Designing a minibinder against a pyridoxamine 5'-phosphate oxidase-like protein

The target is a pyridoxamine 5'-phosphate oxidase-like protein from Propionibacteriales, or possibly one domain of it.

Target sequence: MNAPIELSYDRCRELLSSAEVGRVALCTDSGPLIWPVNYSVVEDAIVFRTAPYSVLGARAWNSRLAFEVDRLDLERQQGWSVVATGDGEMIEDPDELAVIRTFRDPHPWAGGAARLLYVRLRWDGLTGRQLS

Starting binder, 74 residues: HKPTLEEVRDDLREAYEEMGDAEELERFLDESLARFREEHPDEPEKAEFLAQIVRPMKVVVRLLAAEKEAAERQ

This is the structural model for those sequences.
């Protein structure tokens, strides 16, 4: 039985950069909501895309967010998880957005034409655990 | 009959997805929010939610207009 270990900040940053899909969570008056999102890492921030008229699009830029990503191999009892926390904000600078769209664009699984709002989570908390 | 929040949101989504003229779209977004507030004075929470989607819609519209302008100068 392998006990999980707490990951260093630098290791959490490395693992965040190794994946493309995670989960964003925020709280509403009706409770928490979670969405899977395609993401990228840009300068110690999570960047993801959403439709501006969605609940996520309406709330993410003015909410405290949590973001989680993991990779688990239960057969080998190996894996890791990373959680980032911070406030969401819209990316409004066209020059910054052009760079992200060229080099760090979050890749949609399917259909991305309406998901043109780019939200950034500059984390102020980053934690992780690793099994083996 | 005055439109519900959901009906107004659907109208905004349709206008956004058509993505016509940027100035016309921004005007439509602003006018739709103002009209909703005028027609629904007793529902400030719903008006706030509508404002929360209008603001990011305008950001997207402005960014796409800026991108188009830059491309046309090449």
């Amino acid at each position: 039985m392998n006990a999980p270990i707490e990951l260093s900040y630098d290791r959490c940053r490395e693992l965040l950069s190794s994946a493309e899909v995670g989960r964003v969570a925020l709280c509403t008056d009706s409770g928490p909501l979670i969405w899977p999102v395609n993401y990228s890492v840009v300068e110690d921030a999570i960047v993801f895309r959403t439709a501006p008229y969605s609940v996520l699009g309406a709330r993410a830029w003015n909410s405290r967010l949590a973001f989680e990503v993991d990779r688990l191999d239960l057969e080998r009892q190996q894996g890791w998880s990373v959680v980032a926390t911070g406030d969401g904000e819209m990316i409004e600078d066209p020059d910054e957005l052009a760079v992200i769209r060229t080099f760090r664009d979050p890749h949609p699984w399917a259909g991305g034409a309406a998901r043109l709002l780019y939200v950034r989570l500059r984390w102020d908390g980053l934690t992780g655990r690793q099994l083996s | 009959h005055k439109p519900t929040l959901e009906e107004v949101r659907d109208d905004l989504r349709e206008a956004y997805e058509e993505m016509g003229d940027a100035e016309e779209l921004e005007r439509f977004l602003d006018e739709s929010l103002a009209r909703f507030r005028e027609e629904h004075p007793d529902e400030p929470e719903k008006a706030e939610f509508l404002a929360q989607i209008v603001r990011p819609m305008k950001v997207v519209v402005r960014l796409l207009a800026a991108e188009k302008e830059a491309a046309e100068r090449q």

The site is largely made of loops. Target Pro52, Tyr53 and Ala114 meet the binder's first helix, while its third helix runs from target Ala58 and Trp61, across Met90, Leu116 and Leu117, to Glu92, Pro94 and Arg101. All structures and outcomes here are computed, and none has been confirmed by experiment.

Each variant carries substitutions in the binder and is compared with the template, the best design so far.

Problem: Should the V59A, E67L variant bind worse than the starting template?

Solution: Yes, it is predicted to bind far worse. In the third helix, binder Val59 rests against target Met90 and Glu92, and binder Glu67 forms a salt bridge with target Arg101. Neither replacement keeps a steady contact, and the pose shifts. Lost packing and lost charge pairing could both contribute.

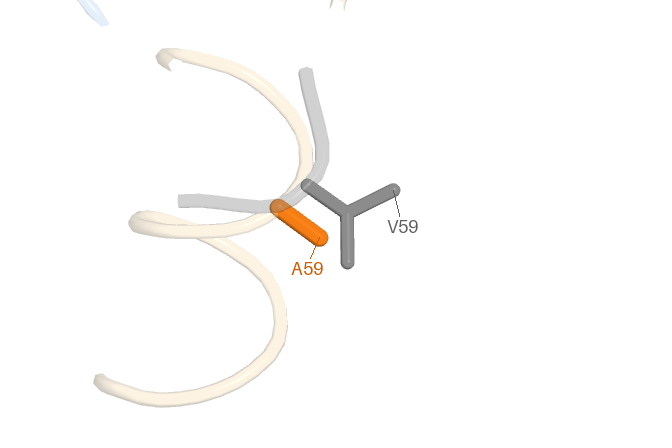
V59A, with the old binder laid onto the new pose and no target residue near enough to draw; close-ups show old side chains in gray, new ones in orange and target residues in blue. Each close-up shows one of several predicted models, with close polar atoms joined by dashes; the description keeps to bonds found in a majority of the models.

Problem: Is the R9W, I53W, E67Q variant better, worse or tied?

Solution: Far worse, by prediction. In the first helix, binder Trp9 trades a hydrogen bond to the backbone of target Tyr53 for packing. In the third, Trp53 reaches beyond target Tyr53 to Val55 and Ala58, while Gln67 only grazes target Arg101. Binder Phe49 and Gln52 both lose target Ala58, suggesting that the bulky Trp53 displaces its neighbors.

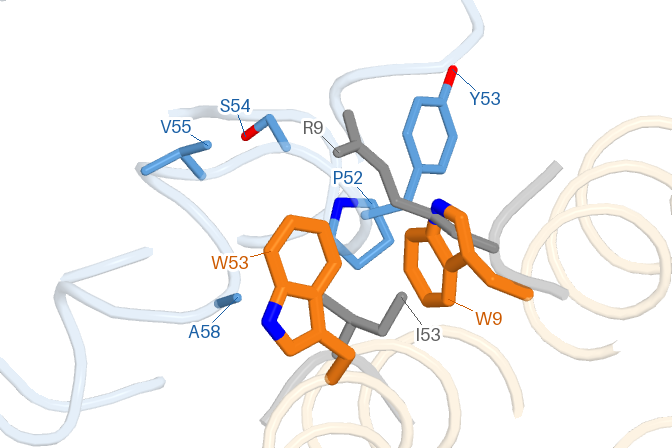
I53W and R9W beside target Pro52, Tyr53, Val55 and Ala58.

Problem: Does binding go up, down or stay flat after R13H, E17L and Q52E?

Solution: Predicted binding goes sharply down. Binder His13 and Leu17, in the first helix, both touch target Tyr53, but leucine cannot make the hydrogen bond that Glu17 offers it. Binder Glu52 almost loses target Ala58 and Trp61, and binder Phe49 and Ile53 lose their packing too, so this end of the interface appears to loosen.

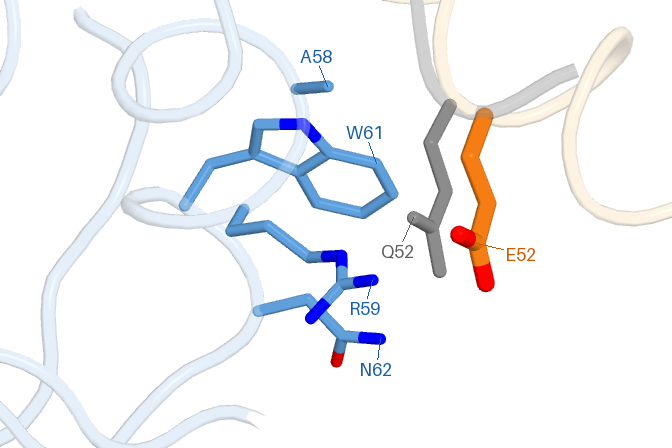
Q52E near target Ala58, Arg59, Trp61 and Asn62.

Problem: Is the R13Q, Y16D variant at least as good as the template?

Solution: No, it is predicted to fall far short, and the model cannot place it reliably. In the template, binder Arg13 lies against target Tyr53. Binder Tyr16 covers target Pro52, Tyr53 and Ala114 and hydrogen-bonds to the Ala114 backbone. A short, charged aspartate probably cannot replace that ring, though Gln13 may share the blame.

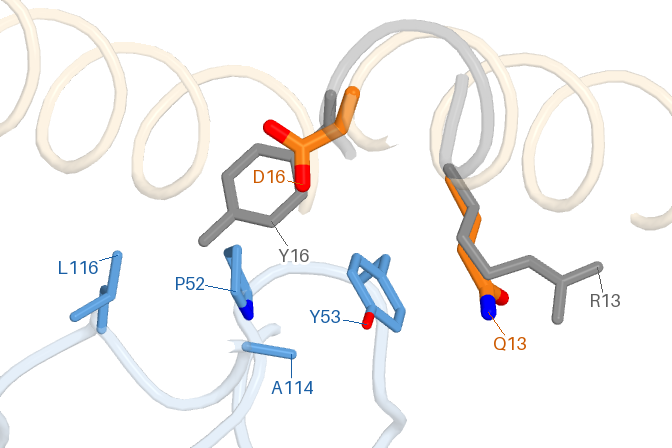
Y16D and R13Q with target Pro52, Tyr53, Ala114 and Leu116.

Problem: Are R55G and M57S harmful or helpful to the complex?

Solution: Very harmful in the prediction, which finds no dependable pose. Binder Arg55 normally lies along target Trp61 and Met90, and binder Met57 against target Pro52 and Tyr53. Both replacements strip away carbon that covers these nonpolar surfaces, and glycine may also weaken the third helix.

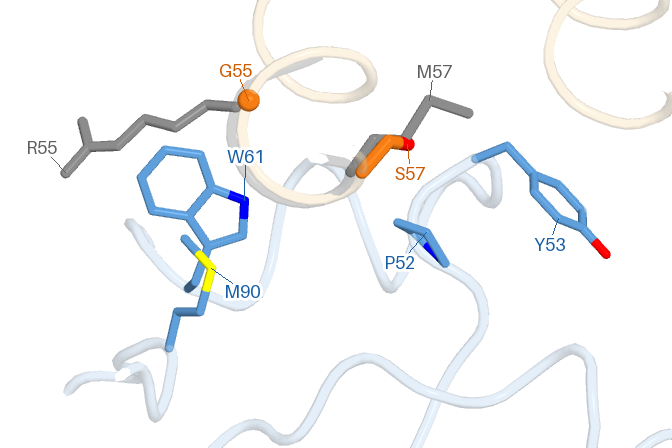
M57S and R55G with target Pro52, Tyr53, Trp61 and Met90.

Problem: Should we expect weaker binding from the R13K, F49Y, P56A variant?

Solution: No, it is predicted to bind better, and it becomes the template with all three substitutions. Binder Lys13 keeps the packing on target Tyr53, and Tyr49 adds target Arg59 to its contact with Ala58. Binder Ala56 retains target Pro52 and Leu117 but gives up Trp61, and binder Arg9 loses its hydrogen bond. Replacing proline may steady the third helix, and tyrosine may broaden the interface, but neither effect is isolated.

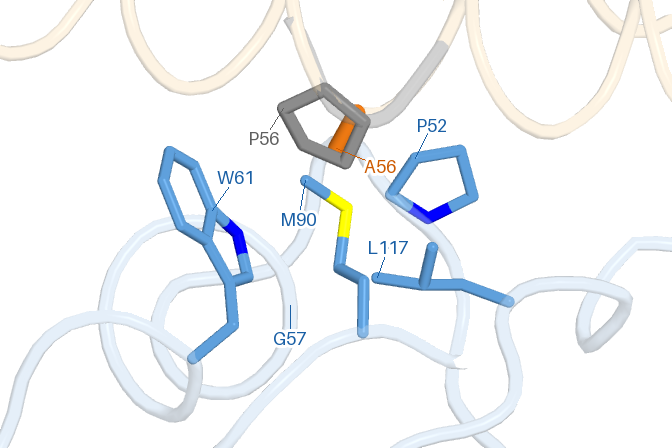
P56A among target Pro52, Gly57, Trp61, Met90 and Leu117.

Problem: Which tag fits the K13L, Q52N, V60M variant: better, worse or tie?

Solution: Worse, by a large predicted margin and without a reliable pose. In the template, binder Lys13 touches target Tyr53, Gln52 touches target Trp61, and Val60 sits against target Leu116 and Leu117. Asparagine shortens the reach at 52, while methionine may be too long for the space at 60.

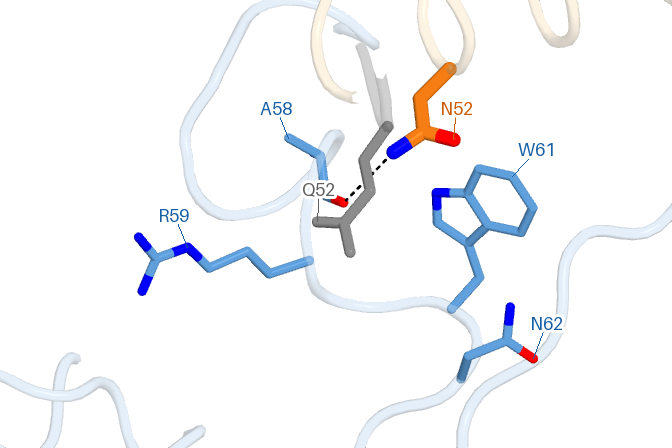
Q52N near target Ala58, Arg59, Trp61 and Asn62.

Problem: Up, down or flat: where does binding go after R55Q and M57E?

Solution: Far down in the model, with no trustworthy placement. Binder Gln55 offers a shorter chain to target Trp61 and Met90. Glu57 brings a charge to where methionine packs on target Pro52 and Tyr53, which is probably costly, although the two effects cannot be separated.

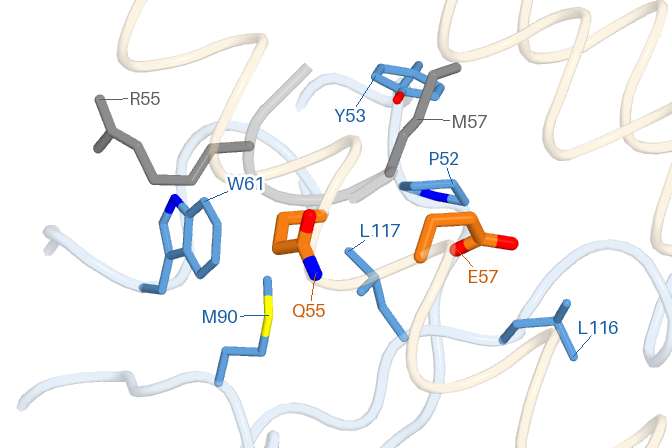
M57E and R55Q with target Pro52, Tyr53, Trp61 and Met90.

Problem: Does the R9L, R55M variant clear the bar set by the template?

Solution: Yes, it roughly matches it in predicted binding, and the template stays. Binder Arg9 now only brushes target Tyr53, so little is lost when Leu9 makes no steady contact. Binder Met55 packs on target Trp61 and Met90 as arginine does, suggesting that a long side chain matters more here than a positive charge.

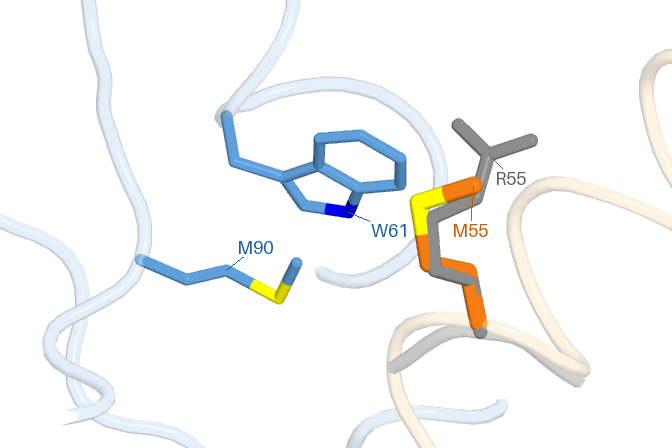
R55M beside target Trp61 and Met90.

Problem: Do Y49H, I53Q and E67M help or harm the complex?

Solution: They are predicted to harm it greatly. Binder His49 loses steady contact with target Ala58 and Arg59, and polar Gln53 only skims target Pro52 and Tyr53. Met67 swaps the salt bridge to target Arg101 for packing. Binder Glu17 and Met57 also stop packing on target Tyr53, so a thinner cover around that ring may explain the drop.

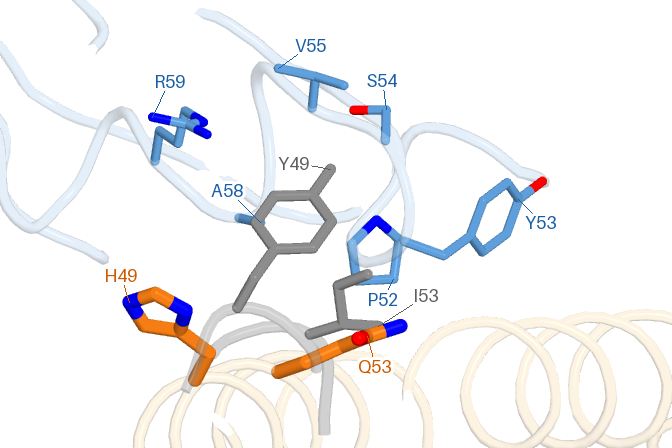
Y49H and I53Q with target Pro52, Tyr53, Ala58 and Arg59.

Problem: Should the K13N, I53L variant bind worse than the template?

Solution: Yes, it is expected to be worse. Binder Asn13 and Leu53 both keep target Tyr53, and Leu53 adds target Pro52. However, binder Tyr49 loses target Ala58 and Arg59, and binder Ala56 loses target Pro52. Leucine's different branching may unsettle these neighbors, though the shorter Asn13 could also matter.

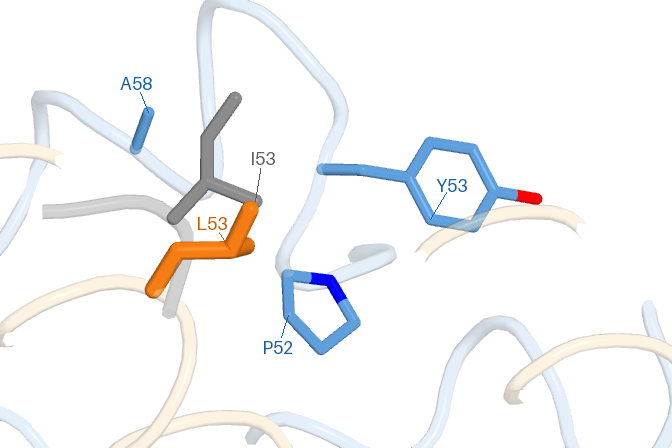
I53L beside target Pro52, Tyr53 and Ala58.

Problem: Is the K13M, L63M variant better, worse or tied?

Solution: A predicted tie, so neither substitution is carried forward. Binder Met13 packs on target Tyr53 as lysine does. Late in the third helix, Met63 keeps target Leu97 and exchanges Pro94 for Arg101 and Tyr118. Both positions seem to accept a flexible, nonpolar chain.

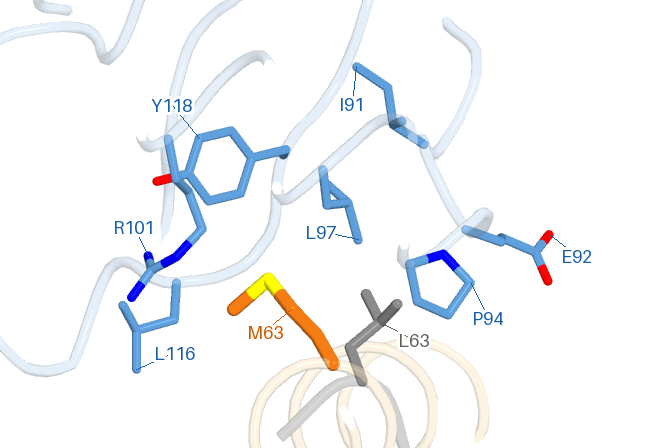
L63M among target Pro94, Leu97, Arg101 and Tyr118.

Problem: Is binding up, down or flat after A56I, V60L and L64V?

Solution: Predicted binding is steeply down, and the pose is uncertain. In the template, binder Ala56 and Val60 fit against target Pro52, Leu116 and Leu117, while binder Leu64 hardly reaches Leu116. Enlarging two side chains a turn apart may hold the third helix off the target.

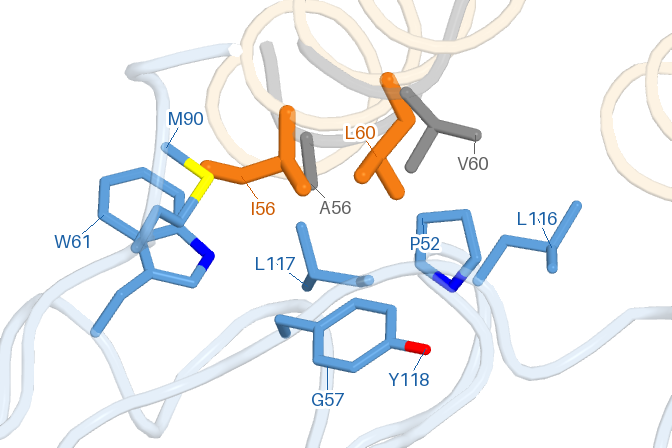
A56I and V60L, with the variant laid onto the earlier design's pose, near target Pro52, Trp61, Leu116 and Leu117.

Problem: Does the Y49Q, V60I variant at least equal the template?

Solution: No, it falls far short in the prediction. Binder Gln49 makes no lasting contact where tyrosine meets target Ala58 and Arg59. Ile60 keeps target Leu116 and Leu117 and adds Pro52, but binder Ala56 loses target Pro52 and binder Leu63 loses target Pro94. Both the missing ring and the extra bulk are plausible causes.

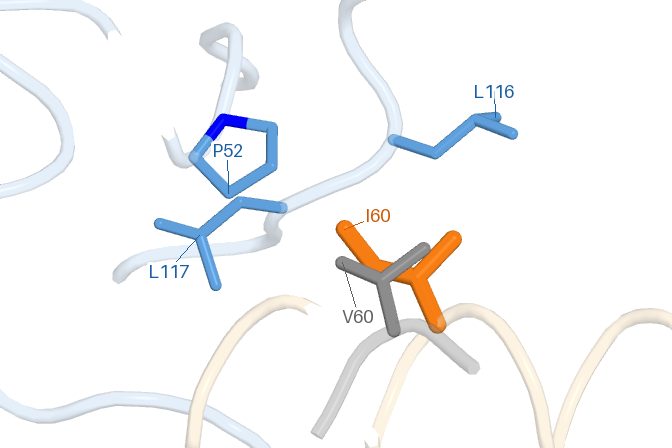
V60I against target Pro52, Leu116 and Leu117.

Problem: Are K13E, V60R and E67M helpful or harmful?

Solution: The model finds them very harmful and settles on no convincing pose. Binder Glu13 reverses the charge beside target Tyr53, and Met67 cannot form the salt bridge with target Arg101. Arg60 puts a large, charged group where valine meets target Leu116 and Leu117, which looks like the poorest chemical match.

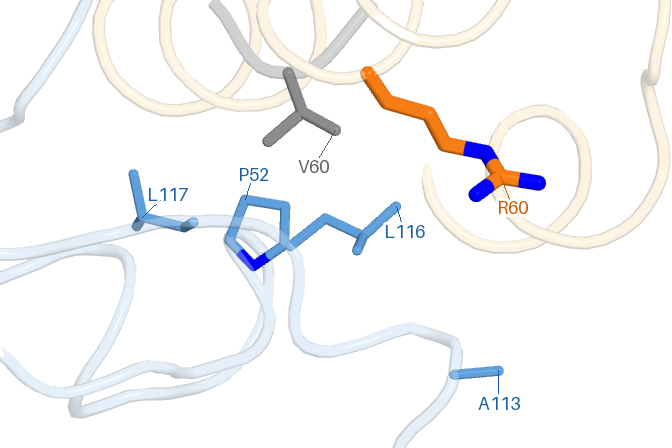
V60R near target Pro52, Ala113, Leu116 and Leu117.

Problem: Should the Q52H, E67R variant bind worse than the template?

Solution: No, it is predicted to bind better, and both substitutions are kept. Binder His52 preserves the packing on target Trp61 and adds a hydrogen bond to target Asn62, a plausible source of the gain. Binder Arg55 also forms a salt bridge with target Glu92, though that appears in some unimproved variants too. Arg67 replaces a salt bridge with a like charge near target Arg101, so its contacts do not explain the improvement.

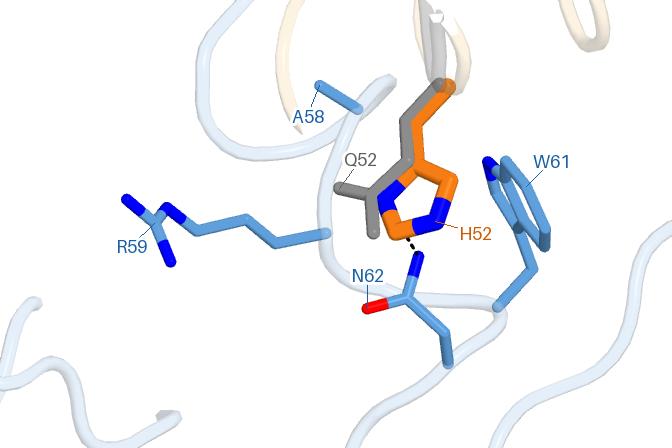
Q52H near target Ala58, Arg59, Trp61 and Asn62.

This variant is the best design overall, with a confidently predicted interface. It differs from the start by R13K, F49Y, Q52H, P56A and E67R.

Final sequence: HKPTLEEVRDDLKEAYEEMGDAEELERFLDESLARFREEHPDEPEKAEYLAHIVRAMKVVVRLLAARKEAAERQ

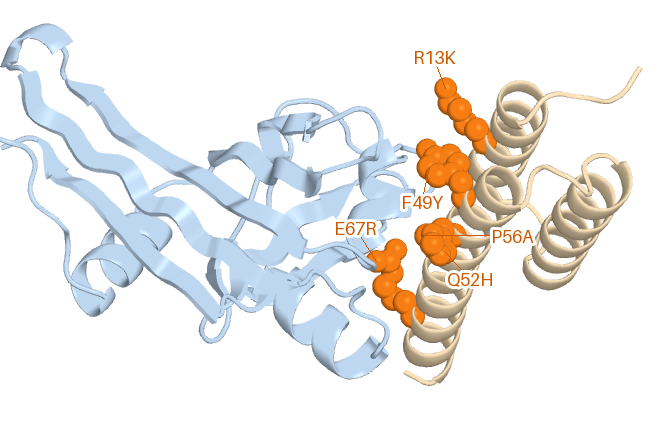
The whole final complex, with the target in pale blue, the binder in pale orange and side chains that differ from the start as orange spheres.

The predictions favor a binder that surrounds target Pro52 and Tyr53 with an aromatic Tyr16, nonpolar Ile53 and Met57, a hydrogen-bonding Glu17 and a long chain such as lysine or methionine at 13. They favor tyrosine at 49 against target Ala58 and Arg59, histidine at 52 by target Trp61 and Asn62, and arginine or methionine at 55 along target Trp61 and Met90. Compact Ala56 and Val60 suit the surface around target Leu117, with Val59 on target Met90 and leucine or methionine at 63 on target Leu97. Neither the hydrogen bond from binder Arg9 nor the salt bridge from binder Glu67 appears essential.

The predictions argue against enlarging binder position 60, placing polar or charged residues at 53 or 57, and giving up the large rings at 16 and 49. Because every variant combines substitutions, these preferences remain inferences about individual positions.